The target is a bacterial DUF3024 domain-containing protein: MPLPPLVKQLAEKKLTAYCQGKIPSHLQNEIRLNFKFRGNTVTLLESRPAFDMPDTWVDIPVAQFRYDPDAKLWSLFWADRNSRWHPDMEIDPVKDFDRLLQEVERDPTGIYWG

The starting design is a 66-residue minibinder: ARKLTKRERRRIRRFARNRRYERRFYANGPFMVPGFPPIASPADLNAFLDYLDALDDLEDALEDDD

This is the structural model for those sequences.
């Protein structure tokens, strides 16, 4: 089920600003932040050239934001090394997408950025 | 948000540690850890992280017996 258009537009604006602001422009050939929408979710990805195949960029999932359109709440998930998603038990679902993005940046356990 | 159990906090710290090693490898490539073979490939990384996870599983089992 796709995201409501206004909900998607707000999340896209926030993620675009976050991704552009976190990685300085002079590092764009070494590391990039991207995101992909799929259904009611958007996934934050970190991309780097493969160390053994530098023409190939590899994506590492960082965080996933899931929207419940009935509750009108966003939930935050983190990825293990097998690309399985787990709910972040330290933050409840919230209406304000920015609250979850701030939690990813705060990263108190290091589960998002290491 | 509810308070995490001791086991849940240890599990989160395990995953966070593994993410740090993954980033180290993807950012810098091969690296050395004392007492372990060189980590020179994704397969080497996974073997090392499996080893660390197995040690944590053993420690968790011993603590639960207390």
């Amino acid at each position: 089920m796709p995201l409501p258009p206004l909900v998607k537009q707000l999340a896209e604006k926030k993620l675009t600003a976050y991704c552009q602001g976190k990685i300085p422009s002079h590092l764009q050939n070494e590391i990039r932040l991207n995101f992909k929408f799929r259904g009611n979710t958007v996934t934050l990805l970190e991309s780097r050239p493969a160390f053994d195949m530098p023409d190939t960029w590899v994506d590492i999932p960082v965080a996933q934001f899931r929207y419940d359109p009935d509750a009108k709440l966003w939930s935050l998930f983190w990825a293990d090394r097998n690309s399985r998603w787990h709910p972040d038990m330290e933050i409840d679902p919230v209406k304000d997408f920015d609250r979850l993005l701030q939690e990813v940046e705060r990263d108190p356990t290091g589960i998002y950025w290491g | 948000a509810r308070k995490l159990t001791k086991r849940e906090r240890r599990r989160i710290r395990r995953f966070a540690r593994n993410r740090r090693y993954e980033r180290r490898f993807y950012a810098n490539g091969p690296f050395m850890v004392p007492g372990f073979p060189p980590i020179a490939s994704p397969a080497d990384l996974n073997a090392f992280l499996d080893y660390l996870d197995a040690l944590d599983d053993l420690e968790d089992a011993l603590e639960d017996d207390d």

The site combines strands of the target, carrying Glu46, Arg48, Ile60 and Trp78, with loops carrying Phe51, Arg81, Met89 and the C-terminal stretch from Thr109 to Gly114. The binder's first helix supplies most of the starting contacts, while its second helix meets target Arg81. Every structure and binding outcome described here is computed, not measured. Each step alters the baseline, the best design so far, and substitutions always refer to the binder.

Consider E22A with D50E. Binder Glu22 rests against target Arg81, and binder Asp50, on the second helix, forms a salt bridge with the same arginine. Relative to the baseline, predicted affinity is greatly lowered. The variant has no reliable pose, but removing one carboxylate and lengthening the reach of another plausibly disturbs the acidic surroundings of that arginine.

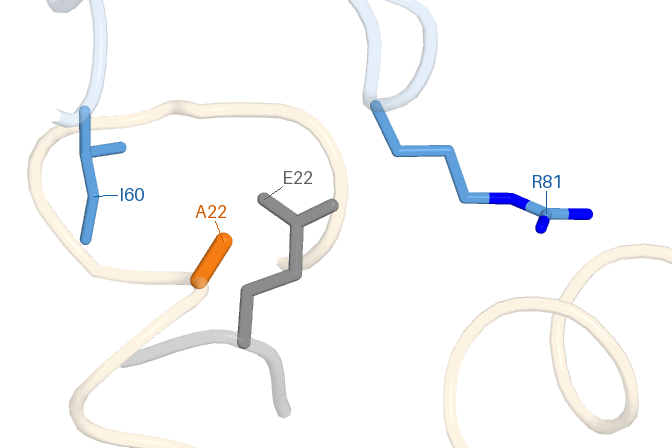
E22A is overlaid on the earlier pose near target Ile60 and Arg81, with the old side chain gray, the new one orange and target residues blue. These views use one predicted model apiece and draw its polar contacts as dashes; only those that persist from model to model count as bonds in the text.

The next step pairs E22Q with P30K. Binder Glu22 lies against target Arg81, and the loop residue Pro30 against target Phe51. This variant is predicted to bind much worse, and its placement is uncertain. A flexible, charged lysine may be a poor replacement for a proline ring beside an aromatic group, though the substitutions are not tested separately.

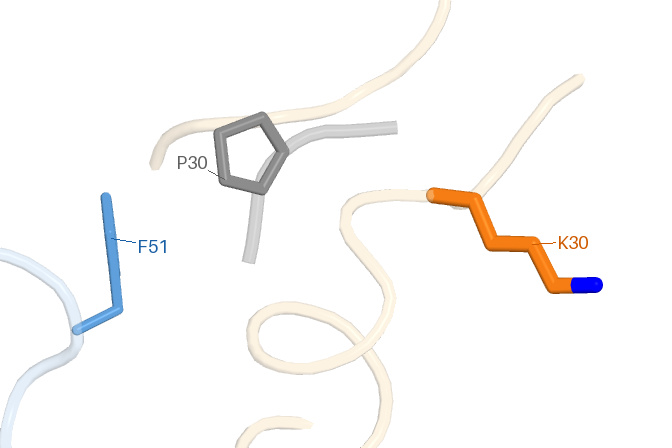
P30K is overlaid on the earlier pose beside target Phe51.

Now E22Q comes with P30M, altering the same contacts with target Arg81 and Phe51. According to the prediction, the pair makes the binder far worse at holding the target. No dependable pose emerges. Since hydrophobic methionine fares poorly too, proline's restraint on the loop backbone may matter, although both variants also carry E22Q.

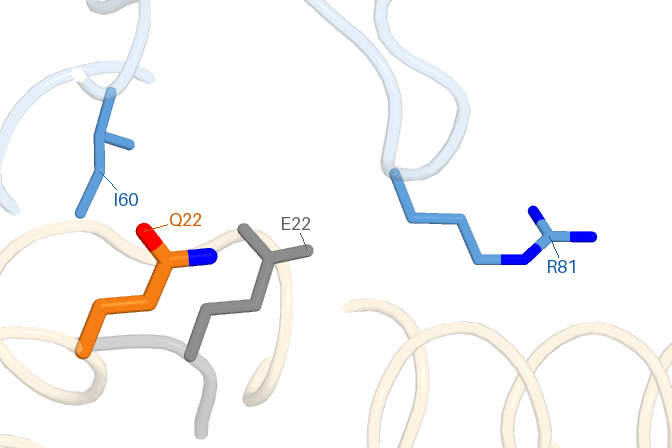
E22Q is shown with target Ile60 and Arg81.

A1M and R20T change the binder's N-terminus, whose backbone hydrogen-bonds to target Asp92, and a first-helix arginine that leans on target Gly114. Given these substitutions, the variant is expected to fall short of the baseline in binding. Its contacts cannot be assigned. Threonine is short and branched near the backbone, so it may lose reach and support the helix less well.

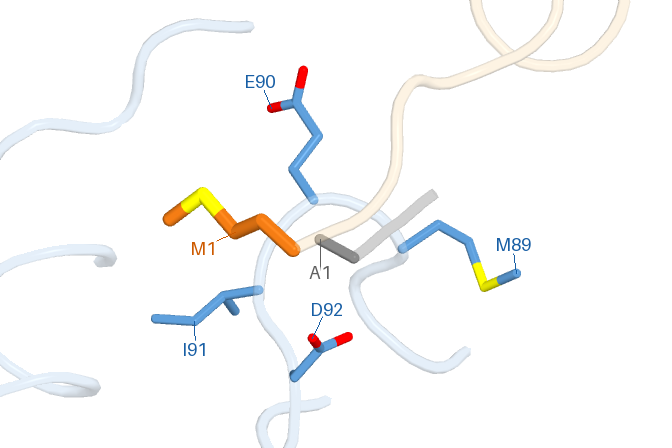
A1M is shown beside the target stretch from Met89 to Asp92.

Take I12W, A27Q and A40D together. Binder Ile12 sits against target Trp78 and Thr109, while Ala27 and Ala40 only graze target Arg48 and Phe51, respectively. If the binder undergoes these substitutions, the complex is predicted to form less readily. All three add bulk, so crowding is possible, but there is no trustworthy pose in which to check.

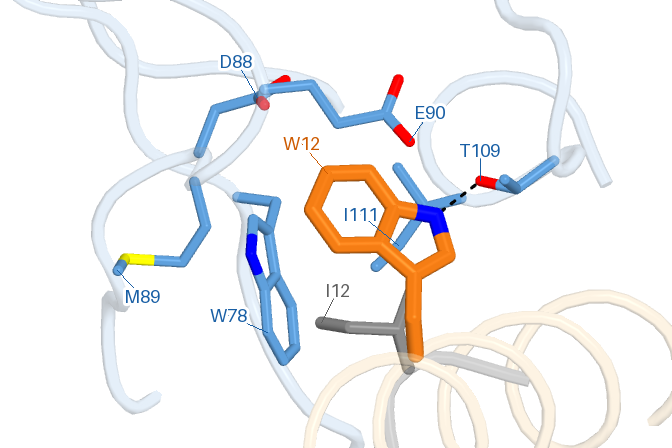
I12W is shown among target residues including Trp78, Met89, Thr109 and Ile111.

Next come F15W, Y26N and A40S. Binder Phe15 contacts target Trp78 and Asp80, Tyr26 covers target Ile60, and Ala40 brushes target Phe51. Versus the baseline, this variant is modelled as the weaker binder, with no settled position. Tryptophan may fit awkwardly at position 15, or the small, polar asparagine may leave the target's isoleucine uncovered.

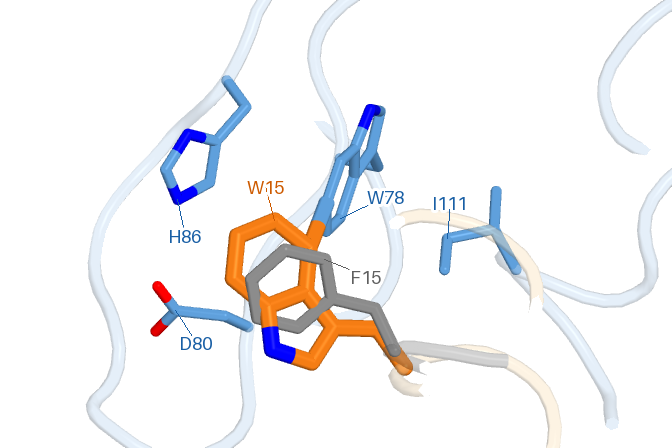
F15W is shown with target Trp78, Asp80, His86 and Ile111.

Consider A1W, R19L and R23L. Binder Ala1 bonds through its backbone to target Asp92. Binder Arg19 hydrogen-bonds to the backbone of target Pro61 and touches target Ile111. Binder Arg23 forms a salt bridge with target Glu46 and bonds to the target backbone at Tyr112 and Trp113. Predicted affinity is sharply lowered, and the binder cannot be placed reliably. Leucine's side chain offers neither charge nor hydrogen-bond donors, so loss of this polar network is a reasonable explanation, though the terminal tryptophan may contribute.

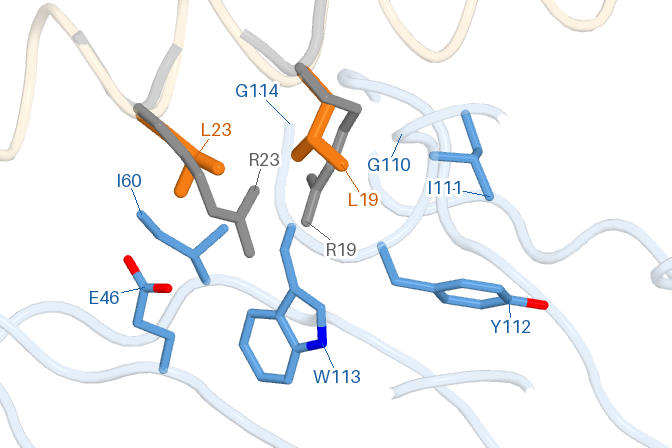
R23L and R19L are overlaid on the earlier pose near target Glu46, Ile60 and Gly110 through Gly114.

A1M with R20N revisits the binder residues that meet target Asp92 and Gly114. The variant is predicted to bind much worse, without a clear pose. Asparagine, like threonine, is shorter than arginine and less favorable in a helix. Both variants also contain A1M, however, so the loss cannot be pinned on position 20.

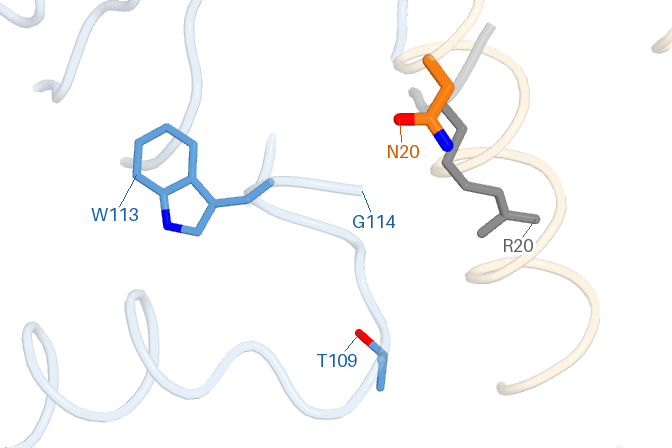
R20N is shown with target Thr109, Trp113 and Gly114.

The following step combines R2Q, I12L and N46L. Binder Arg2 skims target Met89, Ile12 meets target Trp78 and Thr109, and Asn46 hydrogen-bonds to target Arg81. According to the prediction, the binder becomes far worse at holding the target. The new contacts are unresolved. Leucine at 46 cannot accept a side-chain hydrogen bond, which may matter alongside the changed shape at 12 and the lost charge at 2.

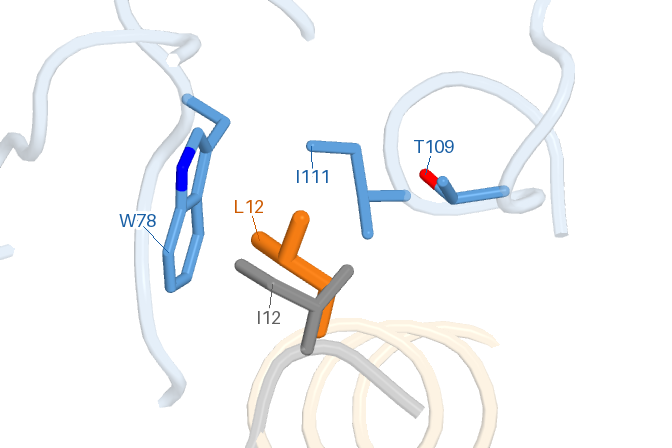
I12L is shown with target Trp78, Thr109 and Ile111.

I12Y and F25M replace the isoleucine beside target Trp78 and Thr109 and a first-helix phenylalanine lying against target Phe51. Given this pair, the variant is expected to roughly equal the baseline in binding, and the starting design stays. Binder Tyr12 keeps the old contacts, reaches target Ile111, and hydrogen-bonds to target Trp78 and the target backbone at Pro87 and Met89. Binder Met25 hardly reaches target Phe51. A gain at one position may offset a loss at the other.

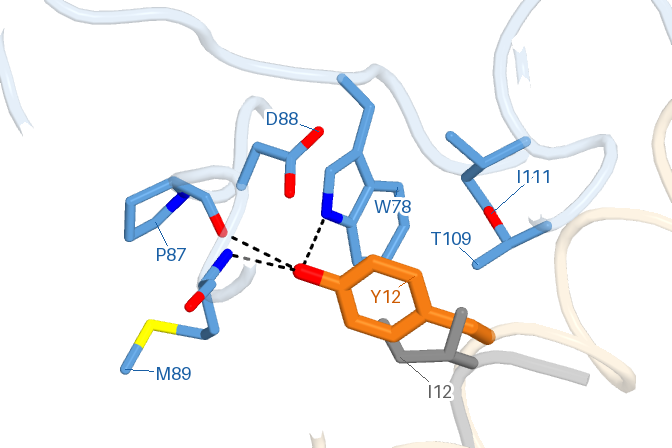
I12Y is shown among target residues including Trp78, Pro87, Met89 and Ile111.

Now take R19W, Y26F and L49D. Binder Arg19 engages target Pro61 and Ile111, Tyr26 rests on target Ile60, and Leu49 lies along target Arg81. With these substitutions, the complex is predicted to form much less readily, and no pose is dependable. A rigid indole is unlikely to reproduce arginine's hydrogen bonding, but the missing hydroxyl at 26 and the lost hydrophobic surface at 49 are also candidates.

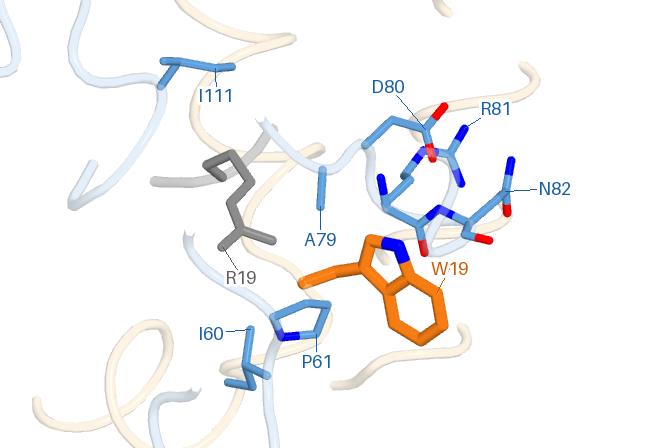
R19W is overlaid on the earlier pose near target residues including Pro61, Ala79, Arg81 and Ile111.

R11T and F15Q fall one turn apart on the first helix. Binder Arg11 makes only glancing contact with target His86, while Phe15 lies against target Trp78 and Asp80. Versus the baseline, the variant is predicted to be the stronger binder, and both substitutions are carried forward.

Binder Thr11 and Gln15 both contact target Trp78. The glutamine also touches target Ile111 and hydrogen-bonds to the target backbone at Ala79 and Ile111, while binder Arg19 gains bonds to that backbone at Ile111 and Tyr112. Some packing by binder Leu4, Ile12 and Pro30 is lost. An amide can both donate and accept hydrogen bonds, so it may suit exposed backbone better than a phenyl ring, though the credit belongs to the pair.

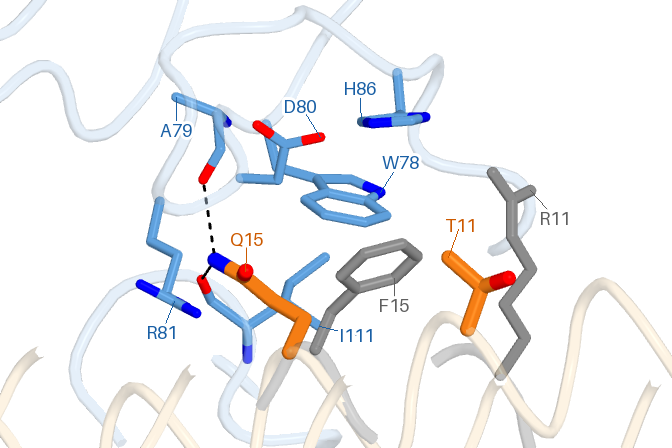
F15Q and R11T are shown with target residues including Trp78, Ala79, His86 and Ile111.

Consider R2M, R23L and S41A on this new baseline. Binder Arg2 brushes target Met89, and Ser41 contacts target Phe51. Binder Arg23, although close to the positive target Arg48, pairs with target Glu46 and bonds to the target's C-terminal backbone. Computed affinity is greatly lowered, leaving no reliable pose. R23L again accompanies a large loss, suggesting that the arginine's polar contacts matter, although it has not been changed alone.

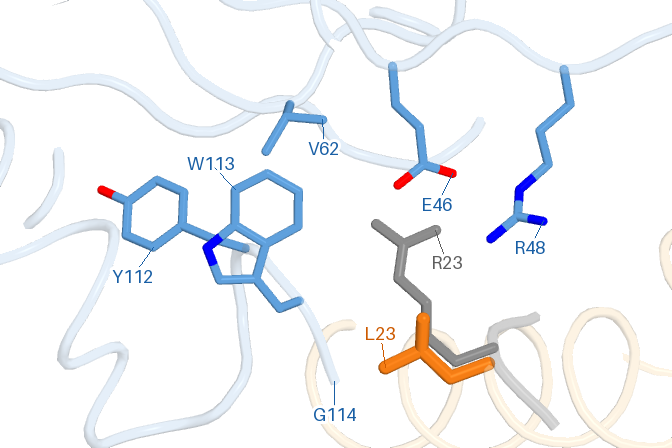
R23L is overlaid on the earlier pose near target residues including Glu46, Arg48, Tyr112 and Trp113.

The next step joins E22Q, A27D and V33P. Binder Glu22 now only grazes target Arg81, and neither Ala27 nor the loop residue Val33 has a persistent target contact. The variant is predicted to bind better and becomes the baseline.

Binder Asp27 forms a salt bridge with target Arg48, while Gln22 remains marginal and Pro33 stays off the interface. Binder Ile12 and Arg23 give up some contact with the target's C-terminal stretch. The new charge pair is a possible cause, but proline could also stiffen the loop. Notice that E22Q, present in two earlier losses, is tolerated in this setting.

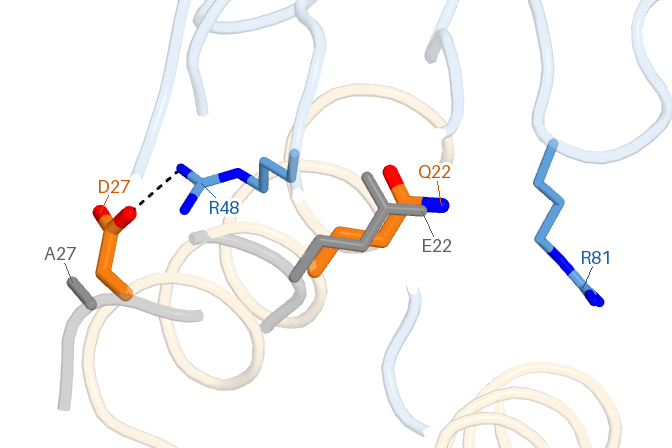
A27D and E22Q are shown with target Arg48 and Arg81.

L4A and R20F alter binder Leu4, which rests on target Met89, and Arg20, which meets target Gly114. According to the prediction, they make the binder far worse at holding the target. Its placement is unclear. Alanine may be too small to cover the methionine, and phenylalanine may be a poor substitute for a positive side chain near the target's C-terminus.

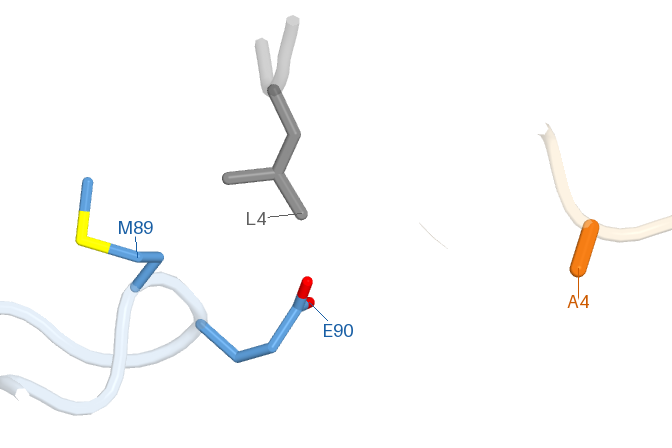
L4A is overlaid on the earlier pose beside target Met89 and Glu90.

Q22R and D53N both lie near target Arg81, which binder Gln22 lightly touches and Asp53 holds in a salt bridge. Given these substitutions, the variant is expected to fall far short of the baseline in binding. No firm pose results, but adding a positive charge while removing a negative one likely makes this patch less welcoming to the target's arginine.

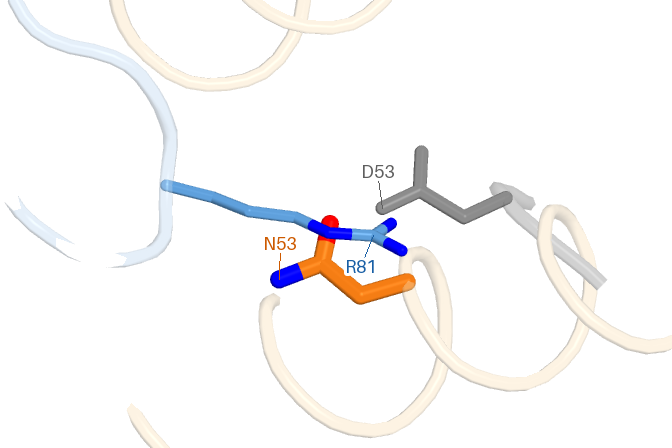
D53N is shown with target Arg81.

Now take Q15F and D27S. Binder Gln15 contacts target Trp78 and bonds to the target backbone at Ala79 and Ile111, while Asp27 pairs with target Arg48. If the binder undergoes both, the complex is predicted to form much less readily.

The pose shifts. Binder Phe15 lies against target Trp78 and Asp80 without the backbone bonds, and Ser27 touches and hydrogen-bonds to target Arg48 in place of the salt bridge. Binder Thr11, Ala16 and Arg19 also lose contacts. This agrees with the earlier gain that included F15Q and suggests that the amide helps seat the helix, though D27S may share responsibility.

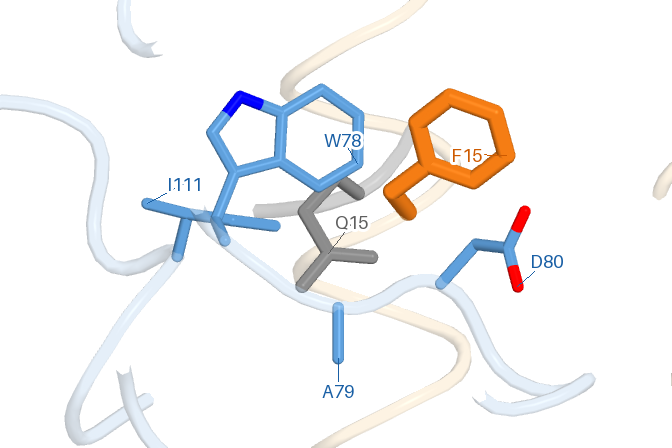
Q15F is shown with target Trp78, Ala79, Asp80 and Ile111.

E8D and N18D change two first-helix residues that barely reach target Met89 and Arg81, respectively. Versus the baseline, this variant is modelled as the stronger binder, and both are kept. Binder Asp8 settles against target Met89, Asp18 forms a salt bridge with target Arg81, and Asn46 gains a hydrogen bond to target Asn82. Aspartates from both helices now meet the target's arginine, which may outweigh its new proximity to the positive binder Arg17. The separate contributions remain unknown.

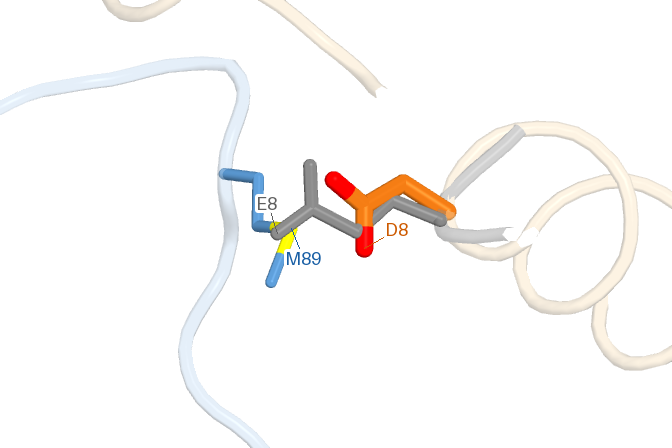
E8D is shown with target Met89.

Consider Q22E, D27A and A40R. Binder Gln22 and Ala40 skim target Arg81 and Phe51, respectively, and Asp27 pairs with target Arg48. Predicted affinity is neither appreciably raised nor lowered, so the baseline stands. Binder Glu22 rests against target Arg81, Ala27 against target Arg48, and Arg40 scarcely meets target Phe51. Binder Ala1 regains its bond to target Asp92, and contacts around binder Arg19, Arg23 and Tyr26 rearrange. The salt bridge at 27 therefore appears dispensable here, or its loss is compensated.

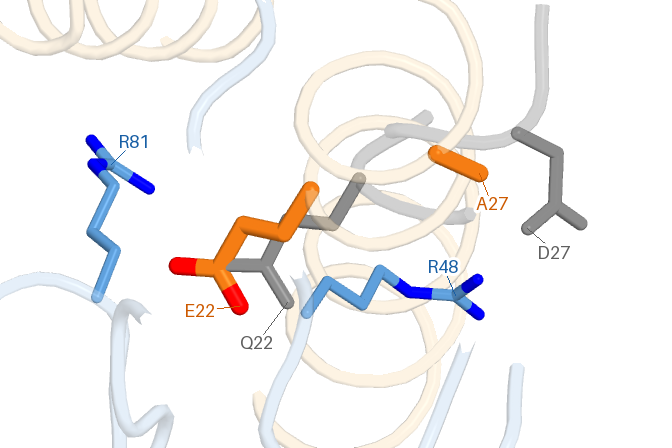
D27A and Q22E are shown with target Arg48 and Arg81.

The best design overall carries E8D, R11T, F15Q, N18D, E22Q, A27D and V33P, and is predicted to bind far better than the start, with a confidently modelled interface.

Its sequence is: ARKLTKRDRRTIRRQARDRRYQRRFYDNGPFMPPGFPPIASPADLNAFLDYLDALDDLEDALEDDD

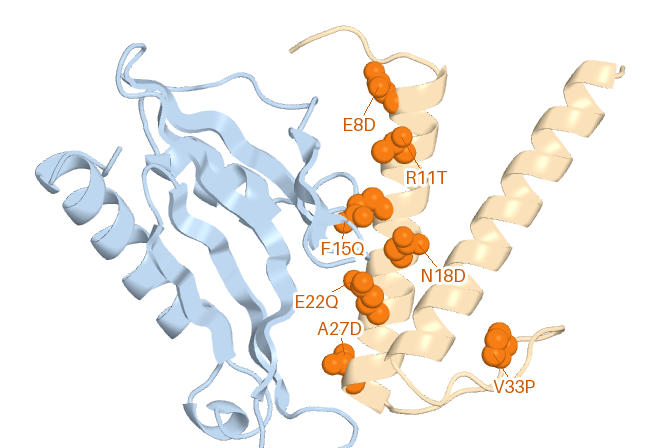
The whole final complex is shown with the target pale blue, the binder pale orange and the side chains that differ from the start as orange spheres.

The predictions favor a first helix that offers hydrogen bonds to the target's exposed backbone. Binder Gln15 reaches target Ala79 and Ile111, and Arg19 bonds to those residues as well as target Pro61, Val62 and Tyr112. Binder Arg23 links target Glu46 with the backbone of target Trp113. They also favor acidic partners for target Arg81, supplied by binder Asp18, Asp50 and Asp53, with Asn46 and Leu49 alongside. Aspartate at 27 suits target Arg48 but appears replaceable.

Around these polar contacts, the favored design sets Leu4 and Asp8 against target Met89, Thr11 against target Trp78, Arg20 against target Gly114, Tyr26 against target Ile60, and Phe25 and Pro30 against target Phe51. Binder position 12 accommodates isoleucine or tyrosine. Because every step changes several residues, these preferences are inferences. With that limit, the predictions argue against aromatic residues at binder position 15, hydrophobic replacements for the arginines at 19 and 23, giving up Arg20 or Pro30, and weakening the second helix's acidic patch opposite target Arg81.